The target is a TNase-like domain-containing protein from Abyssogena phaseoliformis symbiont OG214.

Target sequence: MQMRIAGIDTPEIRQKCSKTKFQVIDCGRLSKNYLKQTLQNLPGELLIEPIGIDHYNRVLVRVYKGGVNIGKLMVEVGMAFSYKDTYRKEEELAKEDKSGFWDFYTPPIEPYKWRKKYK

Starting nanobody, numbered sequentially along the chain: QVQLVESGGGLVQAGGSLRLSCAASGSISKINLMGWYRQAPGKERELVAAILRTGSTNYADSVKGRFTISRDNAKNTVYLQMNSLKPEDTAVYYCNFLNSNLSGGDFTQLSYWGKGTPVTVSS

Structure prediction before any mutation:
């Protein structure tokens, strides 16, 4: 059974973005690697709290590492989108500060728009 | 080469206050996350407070309303104002900086730790 972090939407694993005018990269892989390294580098207990099942039969979870809300962190650092209004304020601040992929020449598009176009 | 230097720890009576600071030496680019962790004898290291470059904060429930984290991005320095201290706040306090450098199509995440500053709160 696959898990999905509640409240966020990350670029799809093959979703591209342009870091520079001449450099296209895999923004989904970037976000995934950021999450993995964050979980490795933050001390404390990993807590996975199941809160429901989504329409695609994935377990919705809240993820904490040492008390830090990981979904919220991913949005704040510009490595994920807010799902609806859950972390809209954090997403807006990340954009204003040009955090993570918001500092790119062309950031990834919203993942749900990408999925409609390419899936 | 980056080193983190903590200061401001010590002995204080219950109800008192301390201000911890932690600064990075050396040249370091944008630091994504600065945080304070603590470890009491016989216990695991726990988050006290964390602050993002954008100013967003997270606090352990045990310190909410009593502790305030802040950062000075120009000085690469994080602060922890600890008010209304209790004996259960006794621990070694460590600062932690999490940095990410994007190079080419990849990034490297680096985690830096201070050596710790002891805080003792007497009853």
């Amino acid at each position: 059974m696959q898990m999905r972090i509640a409240g966020i939407d990350t670029p799809e694993i093959r979703q591209k973005c342009s870091k520079t005018k001449f450099q296209v990269i895999d923004c989904g892989r970037l976000s995934k690697n950021y999450l993995k390294q964050t979980l490795q580098n933050l001390p404390g207990e990993l807590l996975i709290e199941p809160i429901g099942i989504d329409h695609y039969n994935r377990v919705l979870v809240r993820v904490y590492k040492g008390g830090v809300n990981i979904g919220k962190l991913m949005v704040e650092v510009g490595m994920a989108f807010s799902y609806k209004d859950t972390y809209r304020k954090e997403e807006e601040l990340a954009k204003e500060d040009k955090s993570g992929f918001w500092d790119f020449y062309t950031p990834p598009i919203e993942p749900y728009k990408w999925r409609k176009k390419y899936k | 080469q980056v080193q983190l230097v903590e200061s401001g720890g010590g002995l204080v009576q219950a109800g008192g206050s301390l201000r911890l600071s932690c600064a990075a030496s050396g040249s370091i680019s944008k630091i994504n996350l600065m945080g304070w962790y603590r470890q009491a004898p016989g216990k695991e290291r726990e988050l006290v407070a964390a602050i993002l470059r954008t100013g967003s904060t997270n606090y352990a429930d045990s310190v909410k309303g009593r502790f305030t984290i802040s950062r000075d991005n120009a000085k690469n320095t994080v602060y922890l104002q600890m008010n209304s201290l209790k004996p259960e706040d006794t621990a070694v306090y460590y600062c932690n900086f999490l940095n990410s450098n994007l190079s080419g199509g990849d990034f490297t995440q680096l985690s830096y730790w201070g050596k710790g500053t002891p805080v003792t709160v007497s009853s």

All structures and binding outcomes here were predicted by computation, and none was measured.

## Design 1: position 53

Arg53→Trp, in CDR2, was predicted to bind much more tightly. Arginine had formed a salt bridge with the target's Asp97, whereas tryptophan lay against Val77 and Ser99. Burying a large ring probably outweighed the lost charge pair in this setting. This design became the parent.

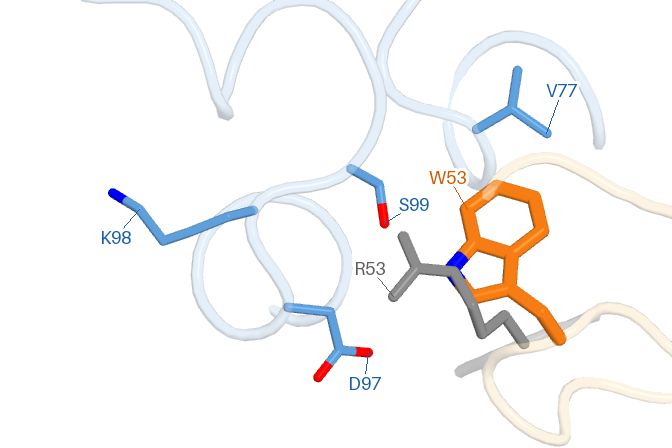
Arg53→Trp near the target's Val77, Asp97 and Ser99, with the old side chain gray, the new one orange and target residues blue. Only one of the repeated predictions is pictured each time, with dashes for its possible hydrogen bonds; the text counts only contacts that most of the models share.

## Design 2: positions 109 and 110

Gln109→Leu/Leu110→Tyr, in CDR3, was expected to reduce affinity sharply. Glutamine's hydrogen bonds to the target's Thr38 and Asn41 gave way to leucine packing against Tyr34, Gln37 and Thr38. Neither residue at 110 made steady contact, and the binder's Trp53 left the target's Val77. Neither mutation could be blamed individually, and both were dropped.

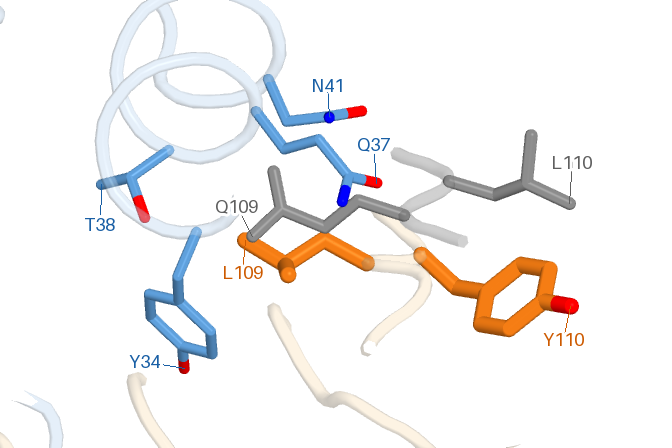
Gln109→Leu/Leu110→Tyr with the target's Tyr34, Gln37, Thr38 and Asn41.

## Design 3: CDR1 and CDR2

Asn32→Ile/Trp53→Arg/Thr54→Leu/Asn58→Tyr was expected to enhance affinity. Ile32 took over the contact with the target's Val77, freed by Arg53 returning to its salt bridge with Asp97. Leu54 packed against the target's Glu76, Leu93 and Asp97, while Tyr58 settled on Val68 and Asn69. Their small polar predecessors had made little contact, so added nonpolar burial plausibly helped. All four were carried forward.

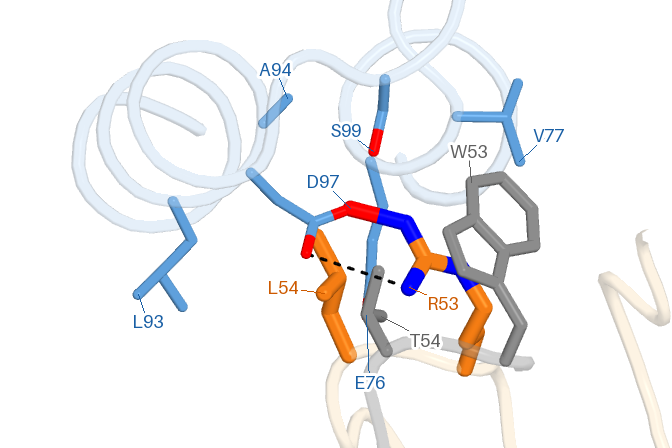
Thr54→Leu/Trp53→Arg with the target's Glu76, Val77, Leu93 and Asp97.

## Design 4: positions 54 and 102

With Leu54→Tyr/Leu102→Arg, the nanobody was predicted to bind more weakly. Tyr54 gained a hydrogen bond to the target's Asp97 but left Glu76, as did the backbone of binder residues 55 and 56. In CDR3, Arg102 formed a salt bridge with the target's Asp103 but brought positive charge close to Lys19. Either drawback could have mattered, and the parent stayed.

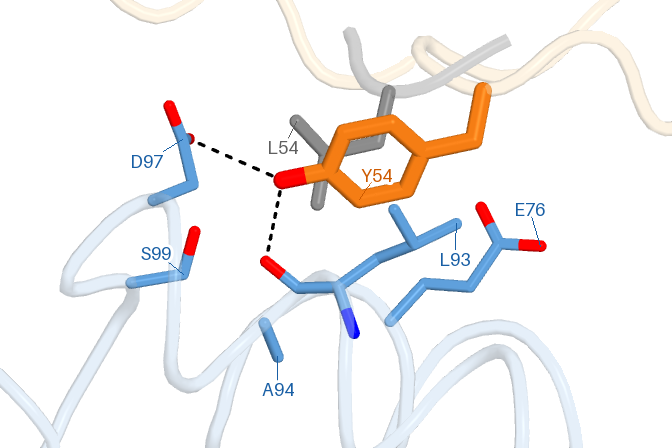
Leu54→Tyr with the target's Glu76, Leu93 and Asp97.

## Design 5: positions 96 and 109

Asn96→Ile/Gln109→Ser, both in CDR3, was expected to hurt binding badly. Ile96 packed more fully on the target's Pro43, but Ser109 kept none of glutamine's contacts with Gln37 and Thr38. Serine was probably too short to reach that helix, although it was not tested alone. The pair was discarded.

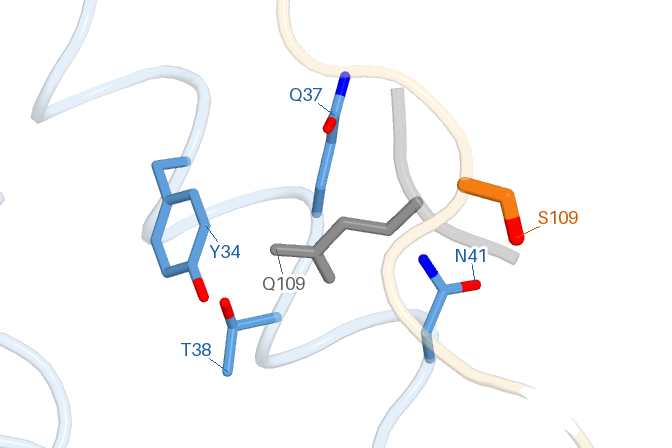
Gln109→Ser with the target's Tyr34, Gln37, Thr38 and Asn41.

## Design 6: CDR2 and CDR3

Tyr58→Leu/Asp106→Gln/Phe107→Leu/Ser111→Asp was expected to be a far weaker binder. The complex could not be modelled reliably, so the new contacts were unknown. In the parent, Phe107 had rested against the target's Leu30, Tyr34 and Met79, and Tyr58 against Val68 and Asn69. Losing both rings may have cost too much buried surface. Nothing was retained.

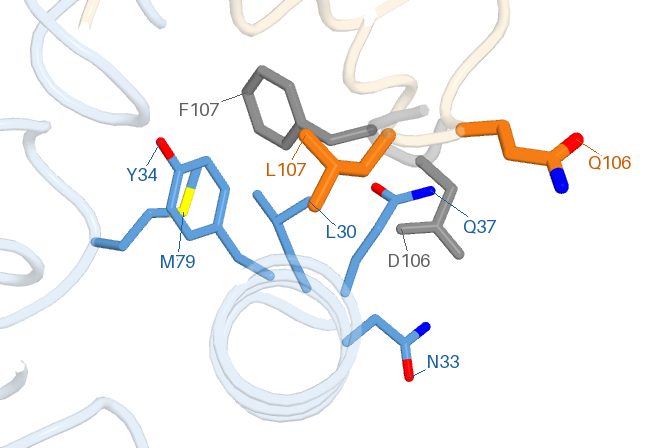
Phe107→Leu/Asp106→Gln with the target's Leu30, Asn33, Tyr34 and Met79.

## Design 7: positions 33, 52, 53 and 56

Leu33→Phe/Leu52→Arg/Arg53→Lys/Ser56→Ile was predicted to bind much more weakly, again without a dependable binding orientation. The parent's Leu33 had touched the target's Leu42 and Val68, Leu52 had contacted Leu73 and Glu76, and Arg53 had paired with Asp97. Ser56 had hydrogen-bonded to Glu76, which isoleucine's side chain cannot do. Crowding by larger residues was another possible cause. The parent was unchanged.

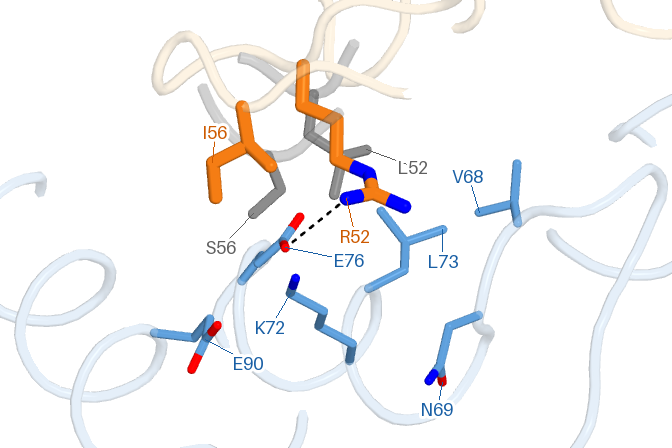
Leu52→Arg/Ser56→Ile near the target's Leu73 and Glu76.

## Design 8: positions 32 and 98

Ile32→Glu/Leu98→Gly was expected to reduce affinity. Glu32, in CDR1, exchanged packing on the target's Val77 for a hydrogen bond to Tyr34. Gly98, in CDR3, lacked a side chain to cover the target's Leu42, and the binder's Leu33 lost that contact too. Uncovering these hydrophobic residues was the likely cost, and neither mutation was kept.

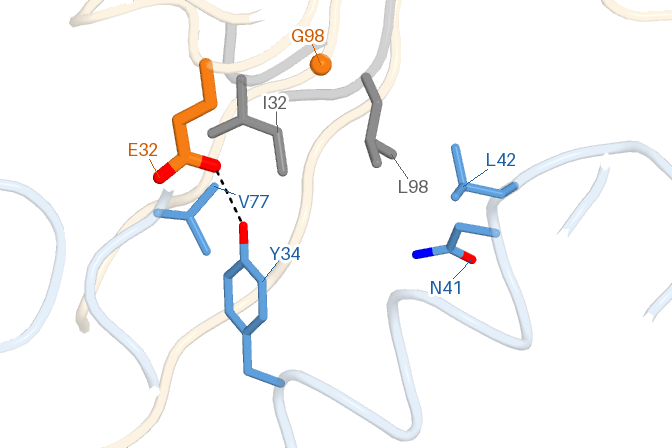
Ile32→Glu/Leu98→Gly with the target's Tyr34, Leu42 and Val77.

## Design 9: positions 52, 58, 100 and 102

Predicted binding was far weaker for Leu52→Gly/Tyr58→Asn/Ser100→Ala/Leu102→Ile. Gly52 lost the target's Leu73 and Glu76, and Asn58 traded packing on Val68 and Asn69 for a hydrogen bond to Gly67's backbone. The nanobody shifted, moving residue 100 off the target's Tyr34 and residue 102 off Lys19 and Phe104. Trimming CDR2 may have loosened its hold. The design was set aside.

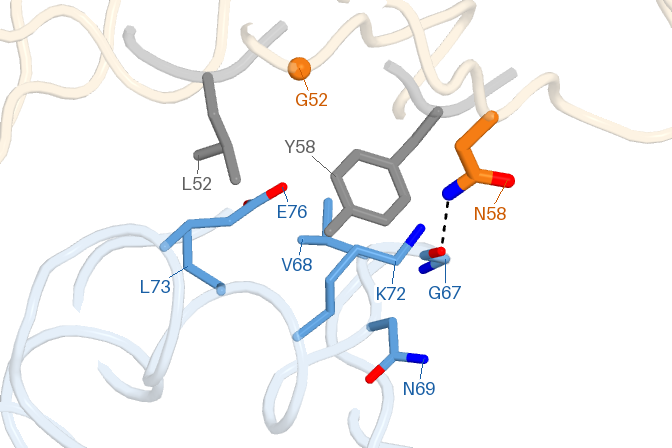
Tyr58→Asn/Leu52→Gly with the target's Gly67, Val68, Asn69, Leu73 and Glu76.

## Design 10: position 54

Leu54→Arg alone was expected to hurt binding. Arg54 made a salt bridge to the target's Asp97, but the binder's Arg53 lost its own, and leucine's packing on Glu76 and Leu93 disappeared. The charge pair apparently just changed hands while useful packing was sacrificed. Leu54 stayed.

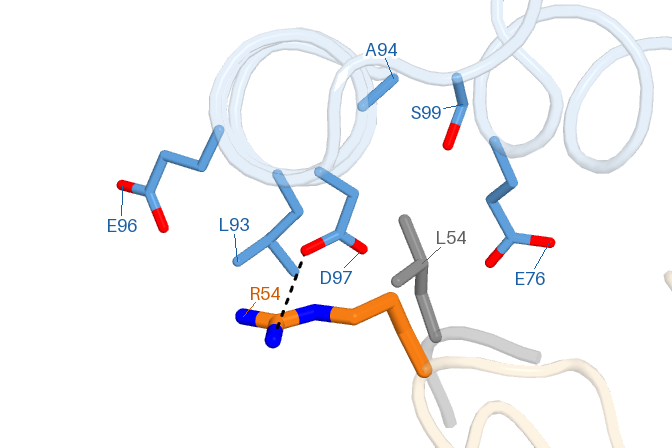
Leu54→Arg with the target's Glu76, Leu93 and Asp97.

## Design 11: position 106

Asp106→Ser, in CDR3, left predicted affinity essentially unchanged. Aspartate's hydrogen bond to the target's Asn33 vanished, and serine only grazed Leu30. That bond seemed to contribute little, perhaps because water could replace it. The parent kept Asp106.

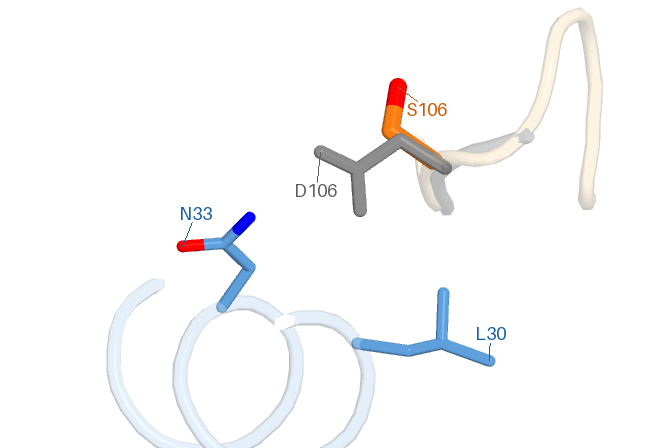
Asp106→Ser with the target's Leu30 and Asn33.

## Design 12: CDR1 and CDR3

Ile32→Leu/Leu33→Ile/Leu102→Val/Asp106→Ser was expected to be a weaker binder. Leu32 still reached the target's Val77, but Ile33 lost Val68, Val102 lost Lys19, and several CDR2 contacts with Glu76 disappeared. Since Ser106 alone had been neutral, the reshaped hydrophobic side chains were the likelier cause. None of the four was adopted.

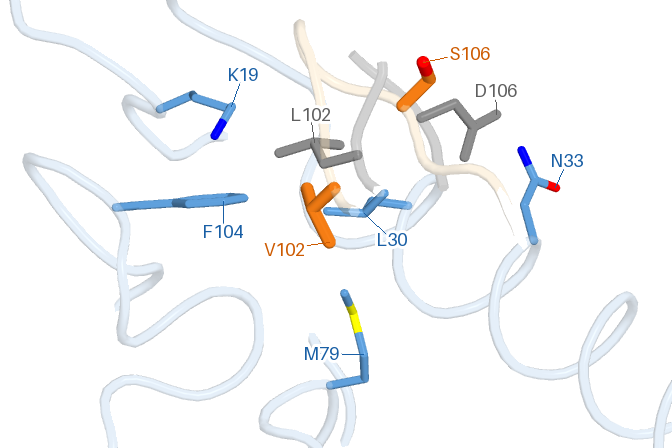
Leu102→Val/Asp106→Ser with the target's Lys19, Leu30, Asn33 and Phe104.

## Design 13: positions 102 and 109

Leu102→Tyr/Gln109→Leu was predicted to bind more tightly. Tyr102 stayed against the target's Lys19 and left Phe104, which the binder's Phe107 picked up along with Gly100. Leu109 gave up glutamine's side-chain hydrogen bonds but packed on the target's Tyr34, Gln37 and Thr38, with backbone hydrogen bonds to Gln37 and Asn41. Leu109 had also appeared in Design 2, so that loss probably reflected Tyr110 or the different parent. This design became the parent.

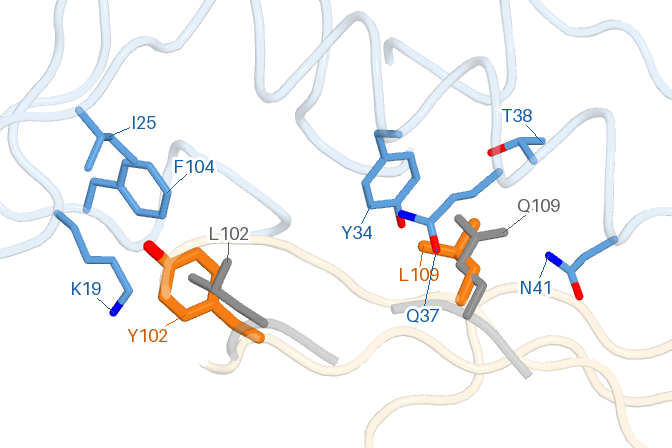
Gln109→Leu/Leu102→Tyr with the target's Lys19, Tyr34, Gln37, Thr38 and Phe104.

## Design 14: position 52

Leu52→Thr, in CDR2, was expected to help binding. Threonine gave up the target's Leu73 but kept packing on Glu76 and added a hydrogen bond to it. Binder residues 54 and 55 lost their backbone bonds to Glu76, while Lys30 gained a salt bridge to Asp97. A compact hydroxyl-bearing side chain likely suited the carboxylate better than leucine had. Thr52 was carried forward.

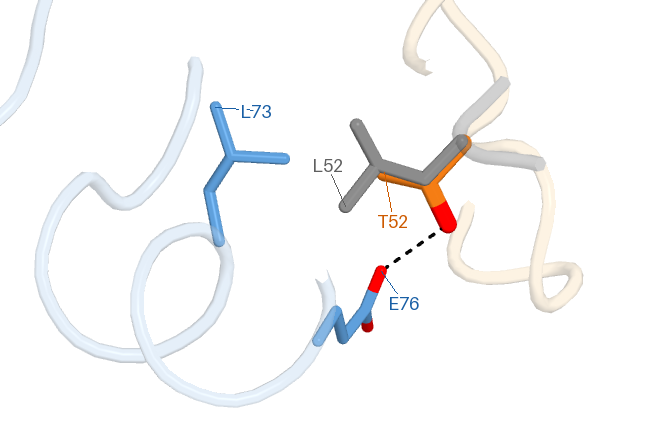
Leu52→Thr with the target's Leu73 and Glu76.

## Design 15: positions 54 and 109

For Leu54→His/Leu109→His, the prediction was weaker binding. His54 hydrogen-bonded to the target's Glu76 and Asp97 but lost Ala94, while His109 kept leucine's packing and added a hydrogen bond to Thr38. The binder's Lys30 lost its salt bridge to Asp97. These contacts did not clearly explain the outcome, though burying polar rings can cost more than their bonds repay. Both leucines stayed.

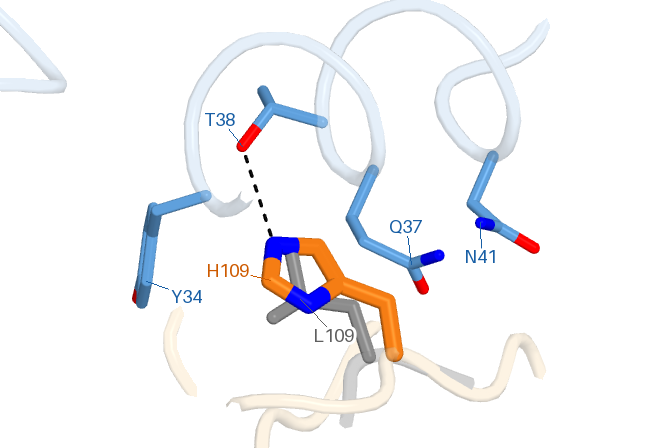
Leu109→His with the target's Tyr34, Gln37, Thr38 and Asn41.

## What the predictions favored

Design 14 was the best overall and was predicted to bind far more tightly than the starting nanobody. It carried Asn32→Ile/Leu52→Thr/Thr54→Leu/Asn58→Tyr/Leu102→Tyr/Gln109→Leu.

Final sequence: QVQLVESGGGLVQAGGSLRLSCAASGSISKIILMGWYRQAPGKERELVAAITRLGSTYYADSVKGRFTISRDNAKNTVYLQMNSLKPEDTAVYYCNFLNSNYSGGDFTLLSYWGKGTPVTVSS

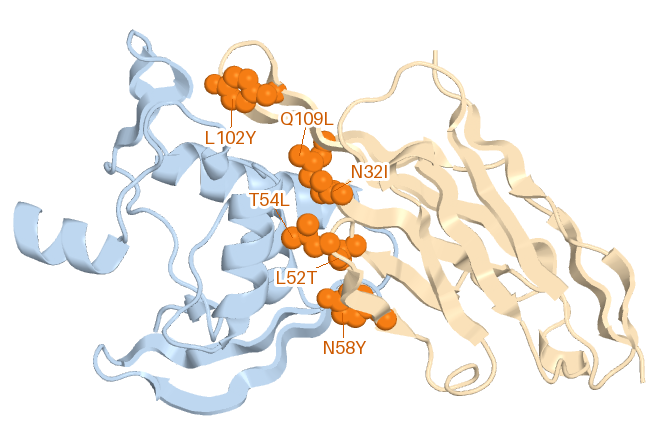
The final complex, with the target pale blue, the binder pale orange and side chains that differ from the start as orange spheres.

Around the target's Glu76, Leu93 and Asp97, the predictions favored a small hydrogen-bonding residue at binder position 52 and leucine at 54, with Ser56 also bonding to Glu76 and Lys30 and Arg53 pairing with Asp97. Tryptophan also served at 53 in the starting background.

Elsewhere they mostly favored nonpolar or aromatic side chains, though the evidence came from combined mutations. The binder's Phe107 and Leu109 covered the target helix bearing Leu30, Tyr34, Gln37 and Thr38. Ile32 covered the target's Val77, Leu33 and Leu98 covered Leu42, Tyr58 lay on Val68, and Tyr102 lay on Lys19. Asp106 tolerated serine.

The predictions argued against arginine at 54 and, less directly, against positive charge beside the target's Lys19 or shrinking binder residues 58, 98, 107 and 109 until they lost their packing. Extra hydrogen bonds or salt bridges were generally a poor trade when they displaced well-fitted packing at positions 32 and 54.